# A minibinder for an ArsR family transcriptional regulator

The target is an ArsR family transcriptional regulator from Hadesarchaea archaeon.

Target sequence: MGGMRKKALWLIFQEKPSRLLLFLKETGKKVYQTEISKKIDATFAHTLRILENMEKAGLIRSEKEGKVKYIYLTDVGSEVAAQIETIRRLIEISEIEQKITNIYESTVRGKLPTEIDREAVKREYIGLKRKLATFFSDPNHFIALKSRKVAAKIDMILAEVLGLPPGTEFTLQE

Starting binder sequence: MTEEEKKAARDQLKFLKILFQLFGGGMDPKVKKAFKEIIDVNAPKVDPELLDEMQELLDEIFS

Co-folded model of the target and the binder:
């Protein structure tokens, strides 16, 4: 499932330029130009075209020291890479929200209380809440807030399924 | 609204436009939704000129 999500993202964004920006941001320092082709799995010629376009757009700079050329992000390039990560996280949260709905529709809605496997439902939802919890302290306030709102939907559903008061919060404990 | 919050909103729109122009051809509906969410959260923070720019970006994304 993680591999399929990563493939979908690359189909939407140009894969090689996006991987290059994310790589440079993760590294946080200058990188030799010759290393980039291997890292993004592109030909040397294709890599040069990408770097040229990014430099024209002000996303990277290049420096030559003797026989060696290296590449690093500008401040603008770093911020654009941050937008890719924000979008990636919004898509991940949205997919979890869809799973919350799908589980409810298949295991809860329209079933008698005796037909609901409460422990399995709880396991599924606690698992999703753990994934959301990785975003609760996201530096991007919107991501943090959205993730907590989606997690609150899980608490509401679990309270319904388990016959507990509305507003019950379900501790993750691990 | 503070000048810091307005500046942050303007910067986020600027960087989102750059990303769209360079990398966003053929956008998946999930990515379009994410762009709209980012634009919508920033809409109350910007002046009318930037709001018009945000709307133009949305029109391009959903055209």
């Amino acid at each position: 499932m993680g591999g399929m999500r990563k493939k979908a993202l690359w189909l939407i964004f140009q894969e090689k330029p996006s991987r290059l920006l994310l790589f440079l941001k993760e590294t946080g320092k200058k990188v030799y130009q010759t290393e980039i082709s291997k890292k993004i799995d592109a030909t040397f010629a294709h890599t040069l075209r990408i770097l040229e376009n990014m430099e024209k757009a002000g996303l990277i700079r290049s420096e030559k020291e003797g026989k060696v050329k290296y590449i690093y992000l500008t401040d603008v390039g770093s911020e654009v890479a941050a937008q890719i990560e924000t979008i990636r996280r919004l898509i991940e949260i949205s997919e979890i929200e869809q799973k919350i709905t799908n589980i409810y529709e298949s295991t809860v809605r329209g079933k008698l209380p005796t037909e609901i496997d409460r422990e399995a439902v709880k396991r599924e939802y606690i698992g999703l809440k753990r994934k959301l919890a990785t975003f609760f302290s996201d530096p991007n306030h919107f991501i943090a807030l959205k993730s907590r709102k989606v997690a609150a939907k899980i608490d509401m559903i679990l309270a319904e399924v388990l016959g507990l008061p509305p507003g019950t919060e379900f501790t993750l404990q691990e | 609204m503070t000048e810091e919050e307005k500046k942050a909103a303007r910067d986020q729109l600027k960087f989102l436009k750059i990303l769209f122009q360079l990398f966003g051809g053929g956008m998946d509906p999930k990515v379009k939704k994410a762009f709209k969410e980012i634009i919508d959260v920033n809409a109350p923070k910007v002046d009318p000129e930037l709001l018009d720019e945000m709307q133009e970006l949305l029109d391009e994304i959903f055209s």

All structures and effects on binding described here are computed predictions, and none has been measured in the laboratory.

## Helix 2 opposite the target's L90 and K146

The first trial is E37Q. In the starting binder, E37 rests against the target's F142 and forms a salt bridge with its K146. The substitution is predicted to be strongly deleterious, and the variant has no reliable bound arrangement. Glutamine is about the size of glutamate but uncharged, which suggests that the charge pairing matters.

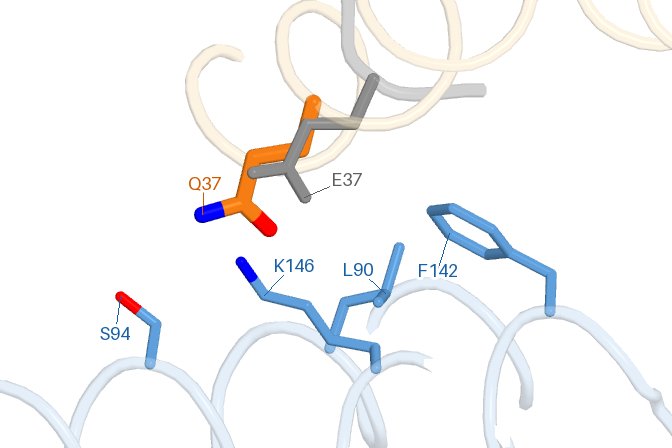
E37Q near the target's L90, S94, F142 and K146, with the old side chain gray, the new one orange and target residues blue. The close-ups each come from a single predicted structure, whose polar contacts are dashed; the discussion ignores those that don't recur across predictions.

Still from the starting design, A34E replaces an alanine that sits against the target's I87 and L90. The predicted effect is highly deleterious, with no dependable placement of the binder. Glutamate probably brings both excess bulk and a poorly solvated charge to a close hydrophobic contact.

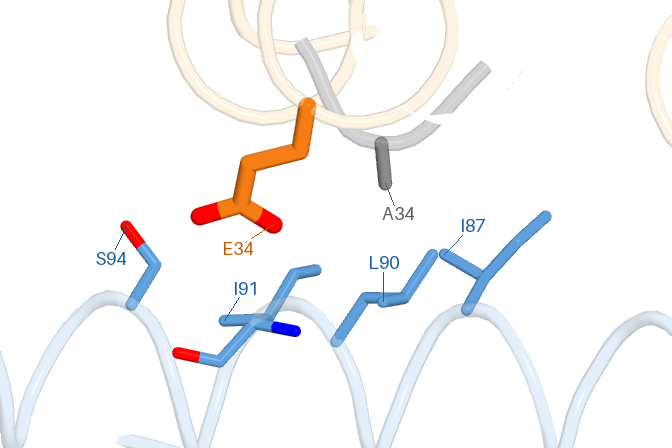
A34E laid onto the earlier design's pose, with the target's I87, L90, I91 and S94.

## Helix 1 from V80 to F13 of the target

I18V shortens a binder side chain that touches the target's V80. This trial is predicted to be markedly deleterious and leaves the binding mode uncertain. Valine lacks just one methyl group, so the contact may depend on isoleucine's full reach.

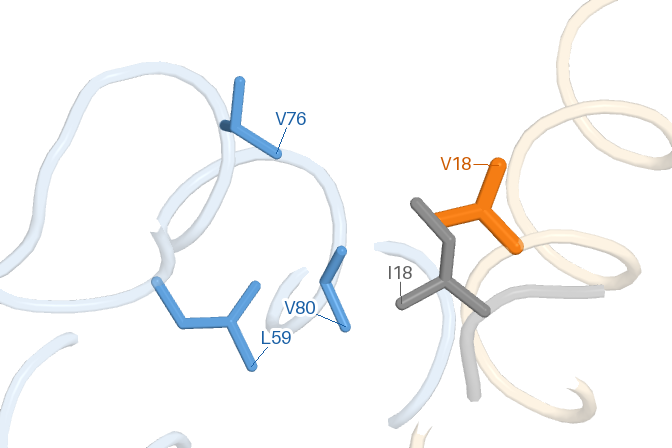
I18V beside the target's L59, V76 and V80.

F23Y adds a hydroxyl to a binder ring that lies among the target's F13, P17, L21 and M54. A large deleterious effect is predicted, and no convincing complex emerges. In these nonpolar surroundings, the hydroxyl may lack room or a hydrogen-bonding partner.

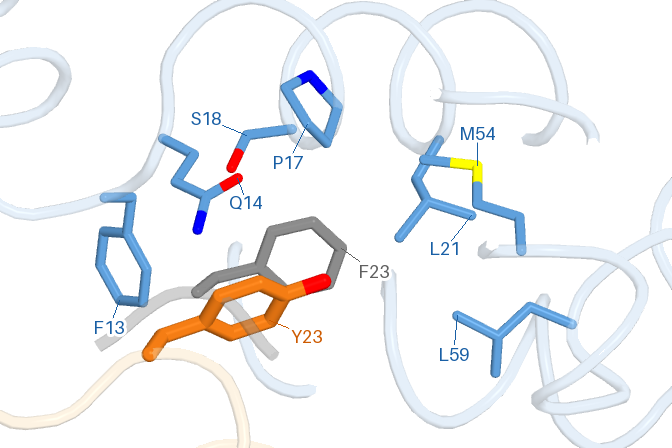
F23Y laid onto the earlier design's pose, with target residues including F13, P17, L21 and M54.

Next comes L19V, at a leucine that meets the target's V80, Q83 and I84. It is predicted to be deleterious, though less so than the preceding substitutions. The variant cannot be placed with confidence. Valine is shorter and less favorable in a helix, and either property could contribute.

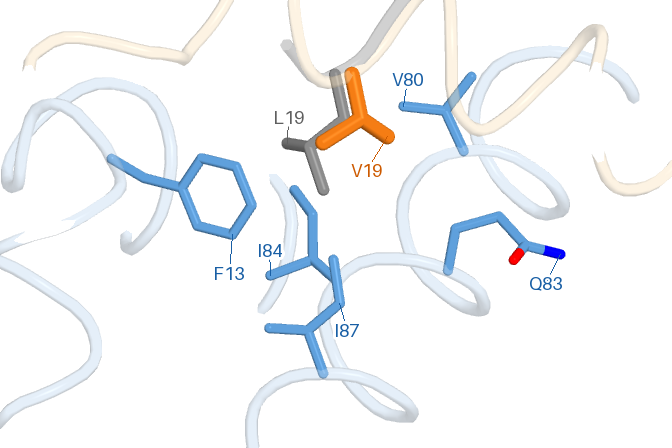
L19V with the target's F13, V80, Q83, I84 and I87.

## Positions facing the target's Q83 to E95

A34F puts an aromatic ring in place of the binder alanine next to the target's I87 and L90. The prediction is strongly deleterious, without a trustworthy bound structure. Since a charged and a hydrophobic replacement both fare badly, lack of space is the simplest shared explanation.

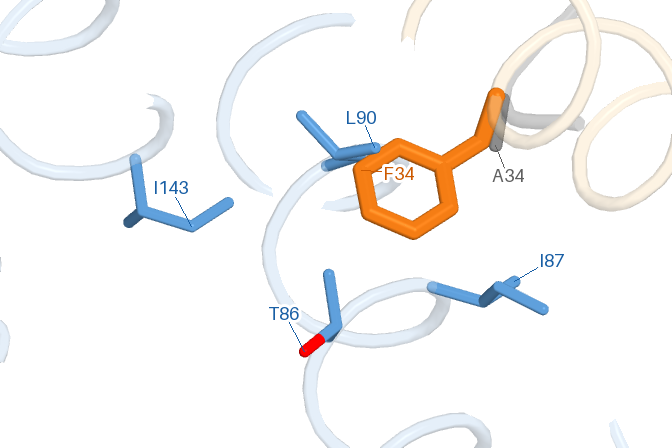
A34F laid onto the earlier design's pose, with the target's T86, I87, L90 and I143.

The binder's K30 lies along the target's I91 and makes a salt bridge with E95. K30L is predicted to be severely deleterious, and its docking is unresolved. Leucine could supply nonpolar contact but cannot pair with glutamate, so the positive charge is probably important.

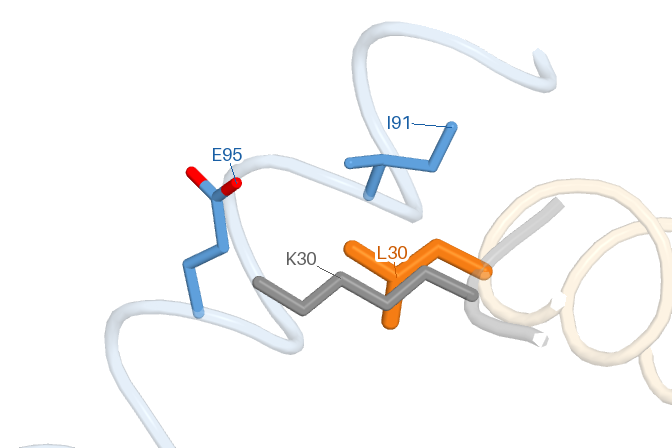
K30L opposite the target's I91 and E95.

Q12R alters a binder glutamine that only grazes the target's Q83 and N140. This too is predicted to be strongly deleterious, with no well-defined complex. Such light contacts do not explain so large an effect.

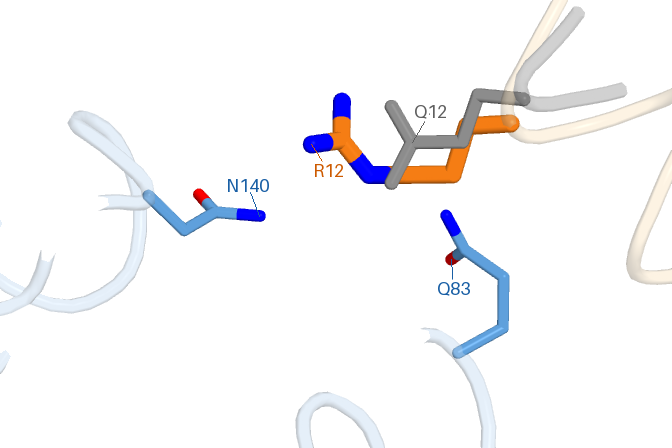
Q12R near the target's Q83 and N140.

## Helix 3 and position 15 of helix 1

E60K reverses a charge on the binder's third helix, where E60 has no lasting contact with the target. The substitution is predicted to be beneficial, and the variant becomes the working design. K60 makes no stable contact either, so the interface offers no explanation. An effect on the charge balance of this acidic helix is one possibility.

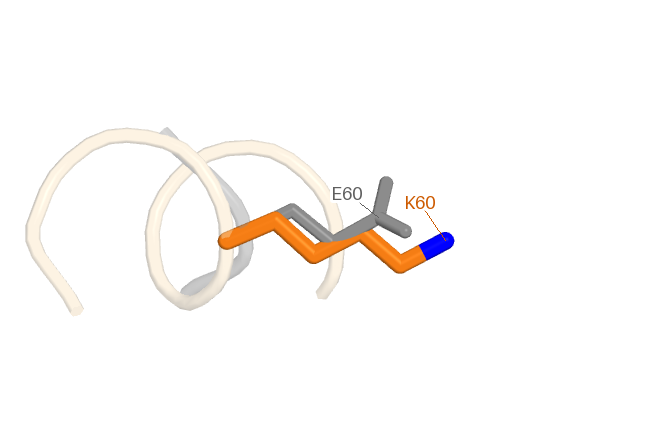
E60K, with no target residue close enough to be drawn.

In the working design, the binder's F15 spreads across the target's V76, E79, V80 and Q83. F15A is predicted to be strongly beneficial and is carried forward with E60K. Alanine keeps only the contacts with E79 and V80. The ring may have been holding the helix away from a better seating; touching more residues does not necessarily mean fitting better.

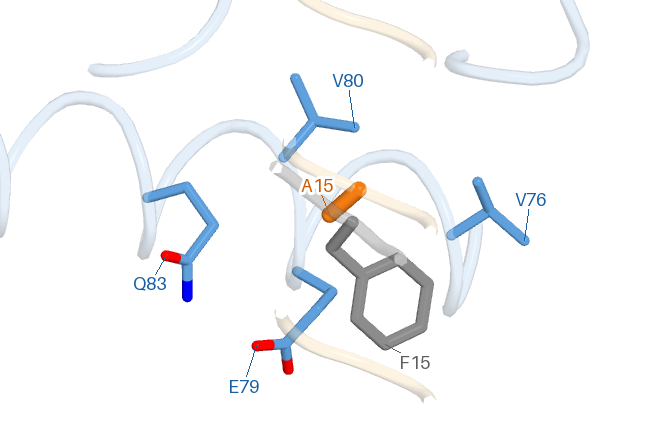
F15A against the target's V76, E79, V80 and Q83.

## Helix 2 around the target's I87

F35L replaces a binder ring that leans on the target's I87. A deleterious effect is predicted, so the working design keeps F35. L35 has no persistent target contact, while the binder's L16 picks up the target's Q83 and its F20 reaches I87. These gains apparently do not compensate for the change.

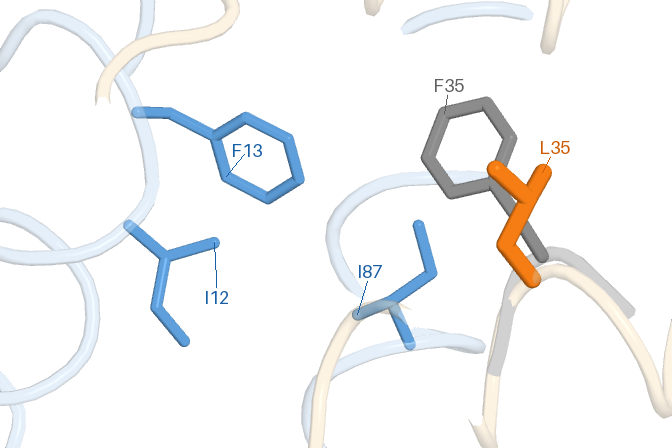
F35L near the target's I12, F13 and I87.

F35T puts a small polar residue in place of the same ring beside the target's I87. This trial is predicted to be neutral and is not adopted. T35 just brushes I87; the binder's L16 again meets Q83, and its F20 now touches both F13 and I87 of the target. An aromatic residue thus seems dispensable at position 35, perhaps because F20 can fill in. The contacts do not clearly explain why threonine fares better than leucine.

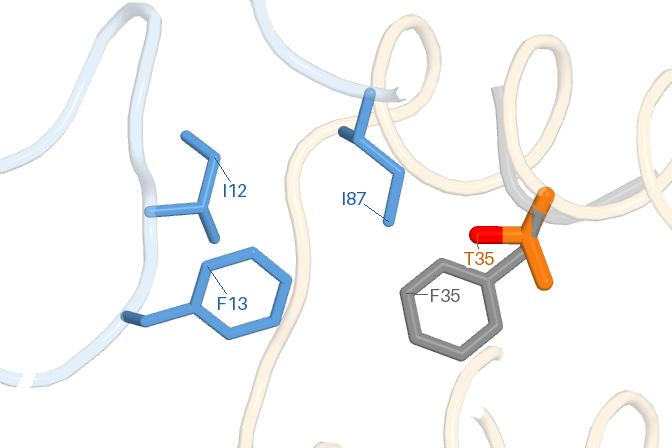
F35T near the target's I12, F13 and I87.

The binder's I38 nestles against the target's T86, I87 and L90. I38Y is predicted to be highly deleterious and yields no credible bound arrangement. Tyrosine's long, rigid side chain is probably too large for the space between the helices.

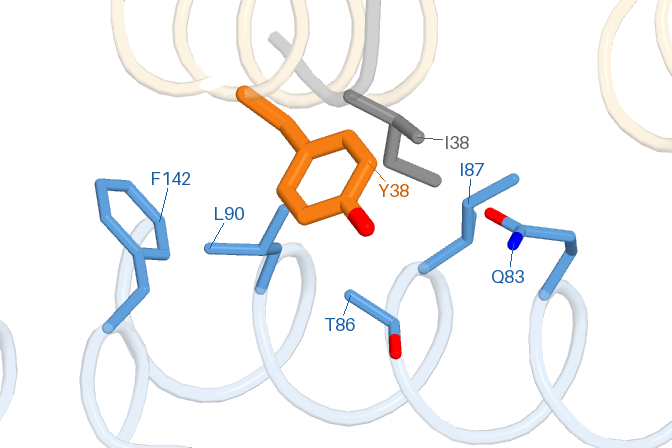
I38Y with the target's Q83, T86, I87, L90 and F142.

## Positions 23, 38 and 22

F23I changes a binder ring that, in the current model, contacts the target's I12 and Q14, different neighbors from those it had at the start. The substitution is predicted to be beneficial and joins E60K and F15A in the working design. I23 only skims the target's I12 and F13, and the binder's L19 loses its contact with Q83, so added contact does not account for the gain. Together with F23Y, tried in the starting design, this may indicate a preference for less bulk here.

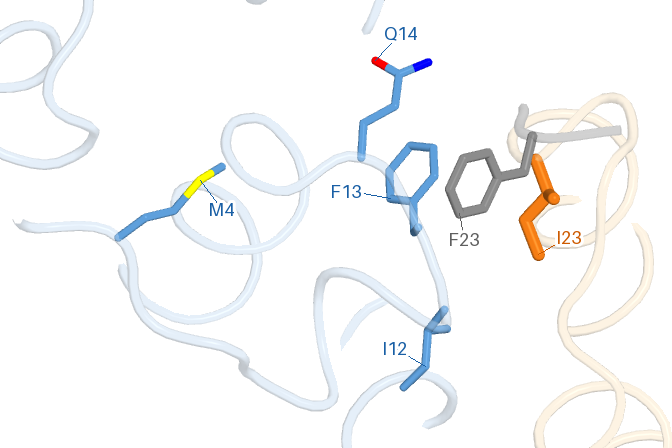
F23I beside the target's M4, I12, F13 and Q14.

I38L moves the branch point of the binder side chain lying against the target's T86, I87 and L90. The predicted effect is neutral, and I38 stays. Leucine retains T86 and L90 and exchanges I87 for F142. The site appears to accept either medium-sized aliphatic residue, unlike the larger tyrosine.

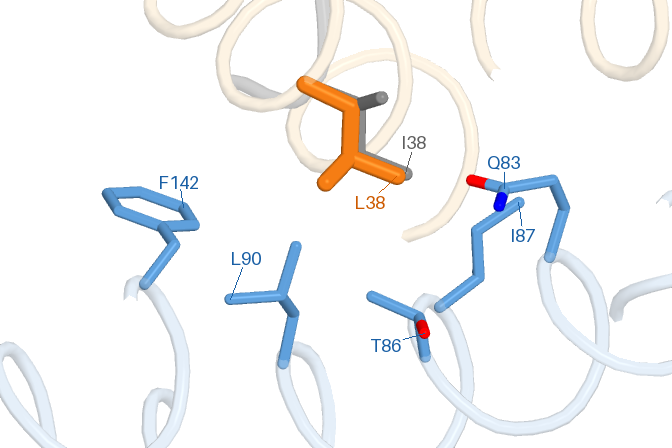
I38L with the target's Q83, T86, I87, L90 and F142.

L22H introduces a polar ring where the binder's leucine now rests on the target's F13. It is predicted to be strongly deleterious. H22 holds no consistent target contact, although the binder's L19 gains I12, V80 and Q83. Histidine is probably a poor substitute for leucine against this nonpolar surface.

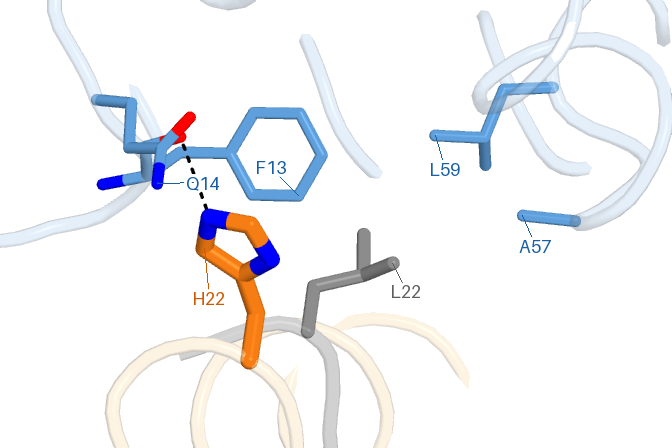
L22H near the target's F13, Q14, A57 and L59.

L22F replaces the same leucine, next to the target's F13, with a nonpolar ring. The prediction is deleterious, though milder than for histidine, and L22 is retained. F22 contacts the target's P17 and L59 in place of F13 and forms a backbone-to-backbone hydrogen bond with Q14. The binder's G24 makes another with the target's I12, and its L19 gains V80 and Q83. Both replacements lose the F13 contact, suggesting that leucine's fit there is worth more than these additions.

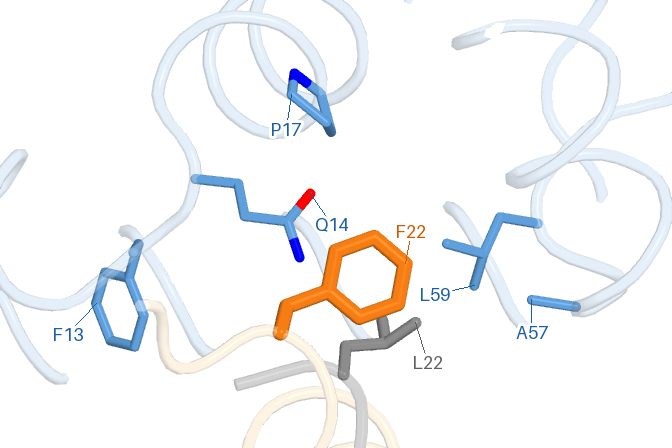
L22F with the target's F13, Q14, P17, A57 and L59.

## The complete interface

The best design carries F15A+F23I+E60K. It is predicted to be a large improvement on the start, and its interface is modelled with confidence.

Final binder sequence: MTEEEKKAARDQLKALKILFQLIGGGMDPKVKKAFKEIIDVNAPKVDPELLDEMQELLDKIFS

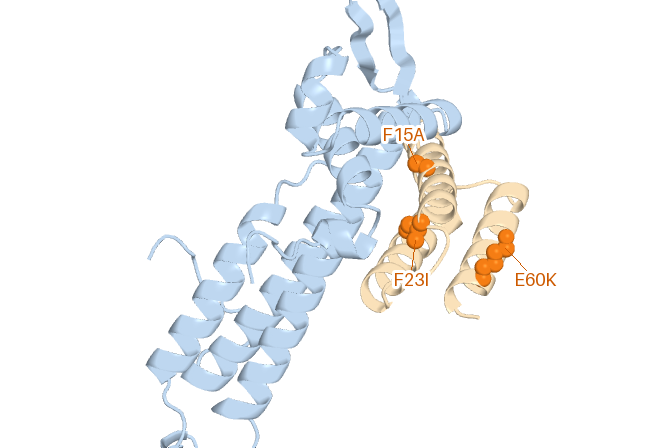
The final complex, with the target pale blue, the binder pale orange and the side chains that differ from the start as orange spheres.

The predictions favor a closely fitted hydrophobic interface with charge pairs at its edge. On binder helix 1, they favor small A15 against the target's E79 and V80, and aliphatic side chains of sufficient reach beyond it: I18 on V80, L19 on F13 and I84, and L22 on F13. Position 23 does better with isoleucine than phenylalanine, despite little contact.

On binder helix 2, the predictions favor alanine at 34 against the target's I87 and L90, and isoleucine or leucine at 38 against T86 and L90. The binder's K30 and E37 supply the charges that pair with the target's E95 and K146. Position 35 accepts phenylalanine or threonine more readily than leucine. Away from the interface, lysine is preferred to glutamate at 60. In the final model, the binder's D28, V31 and V41 also touch the target's L11, I12 and F142, respectively, and its K33 hydrogen-bonds to S94, but these positions are untested.

The changes to avoid, according to the predictions, are removing either salt-bridging charge, shortening I18 or L19 to valine, enlarging A34, and placing arginine at 12, a ring at 22, or tyrosine at 23 or 38. Against this target, a side chain's fit appears to count for more than how much it touches.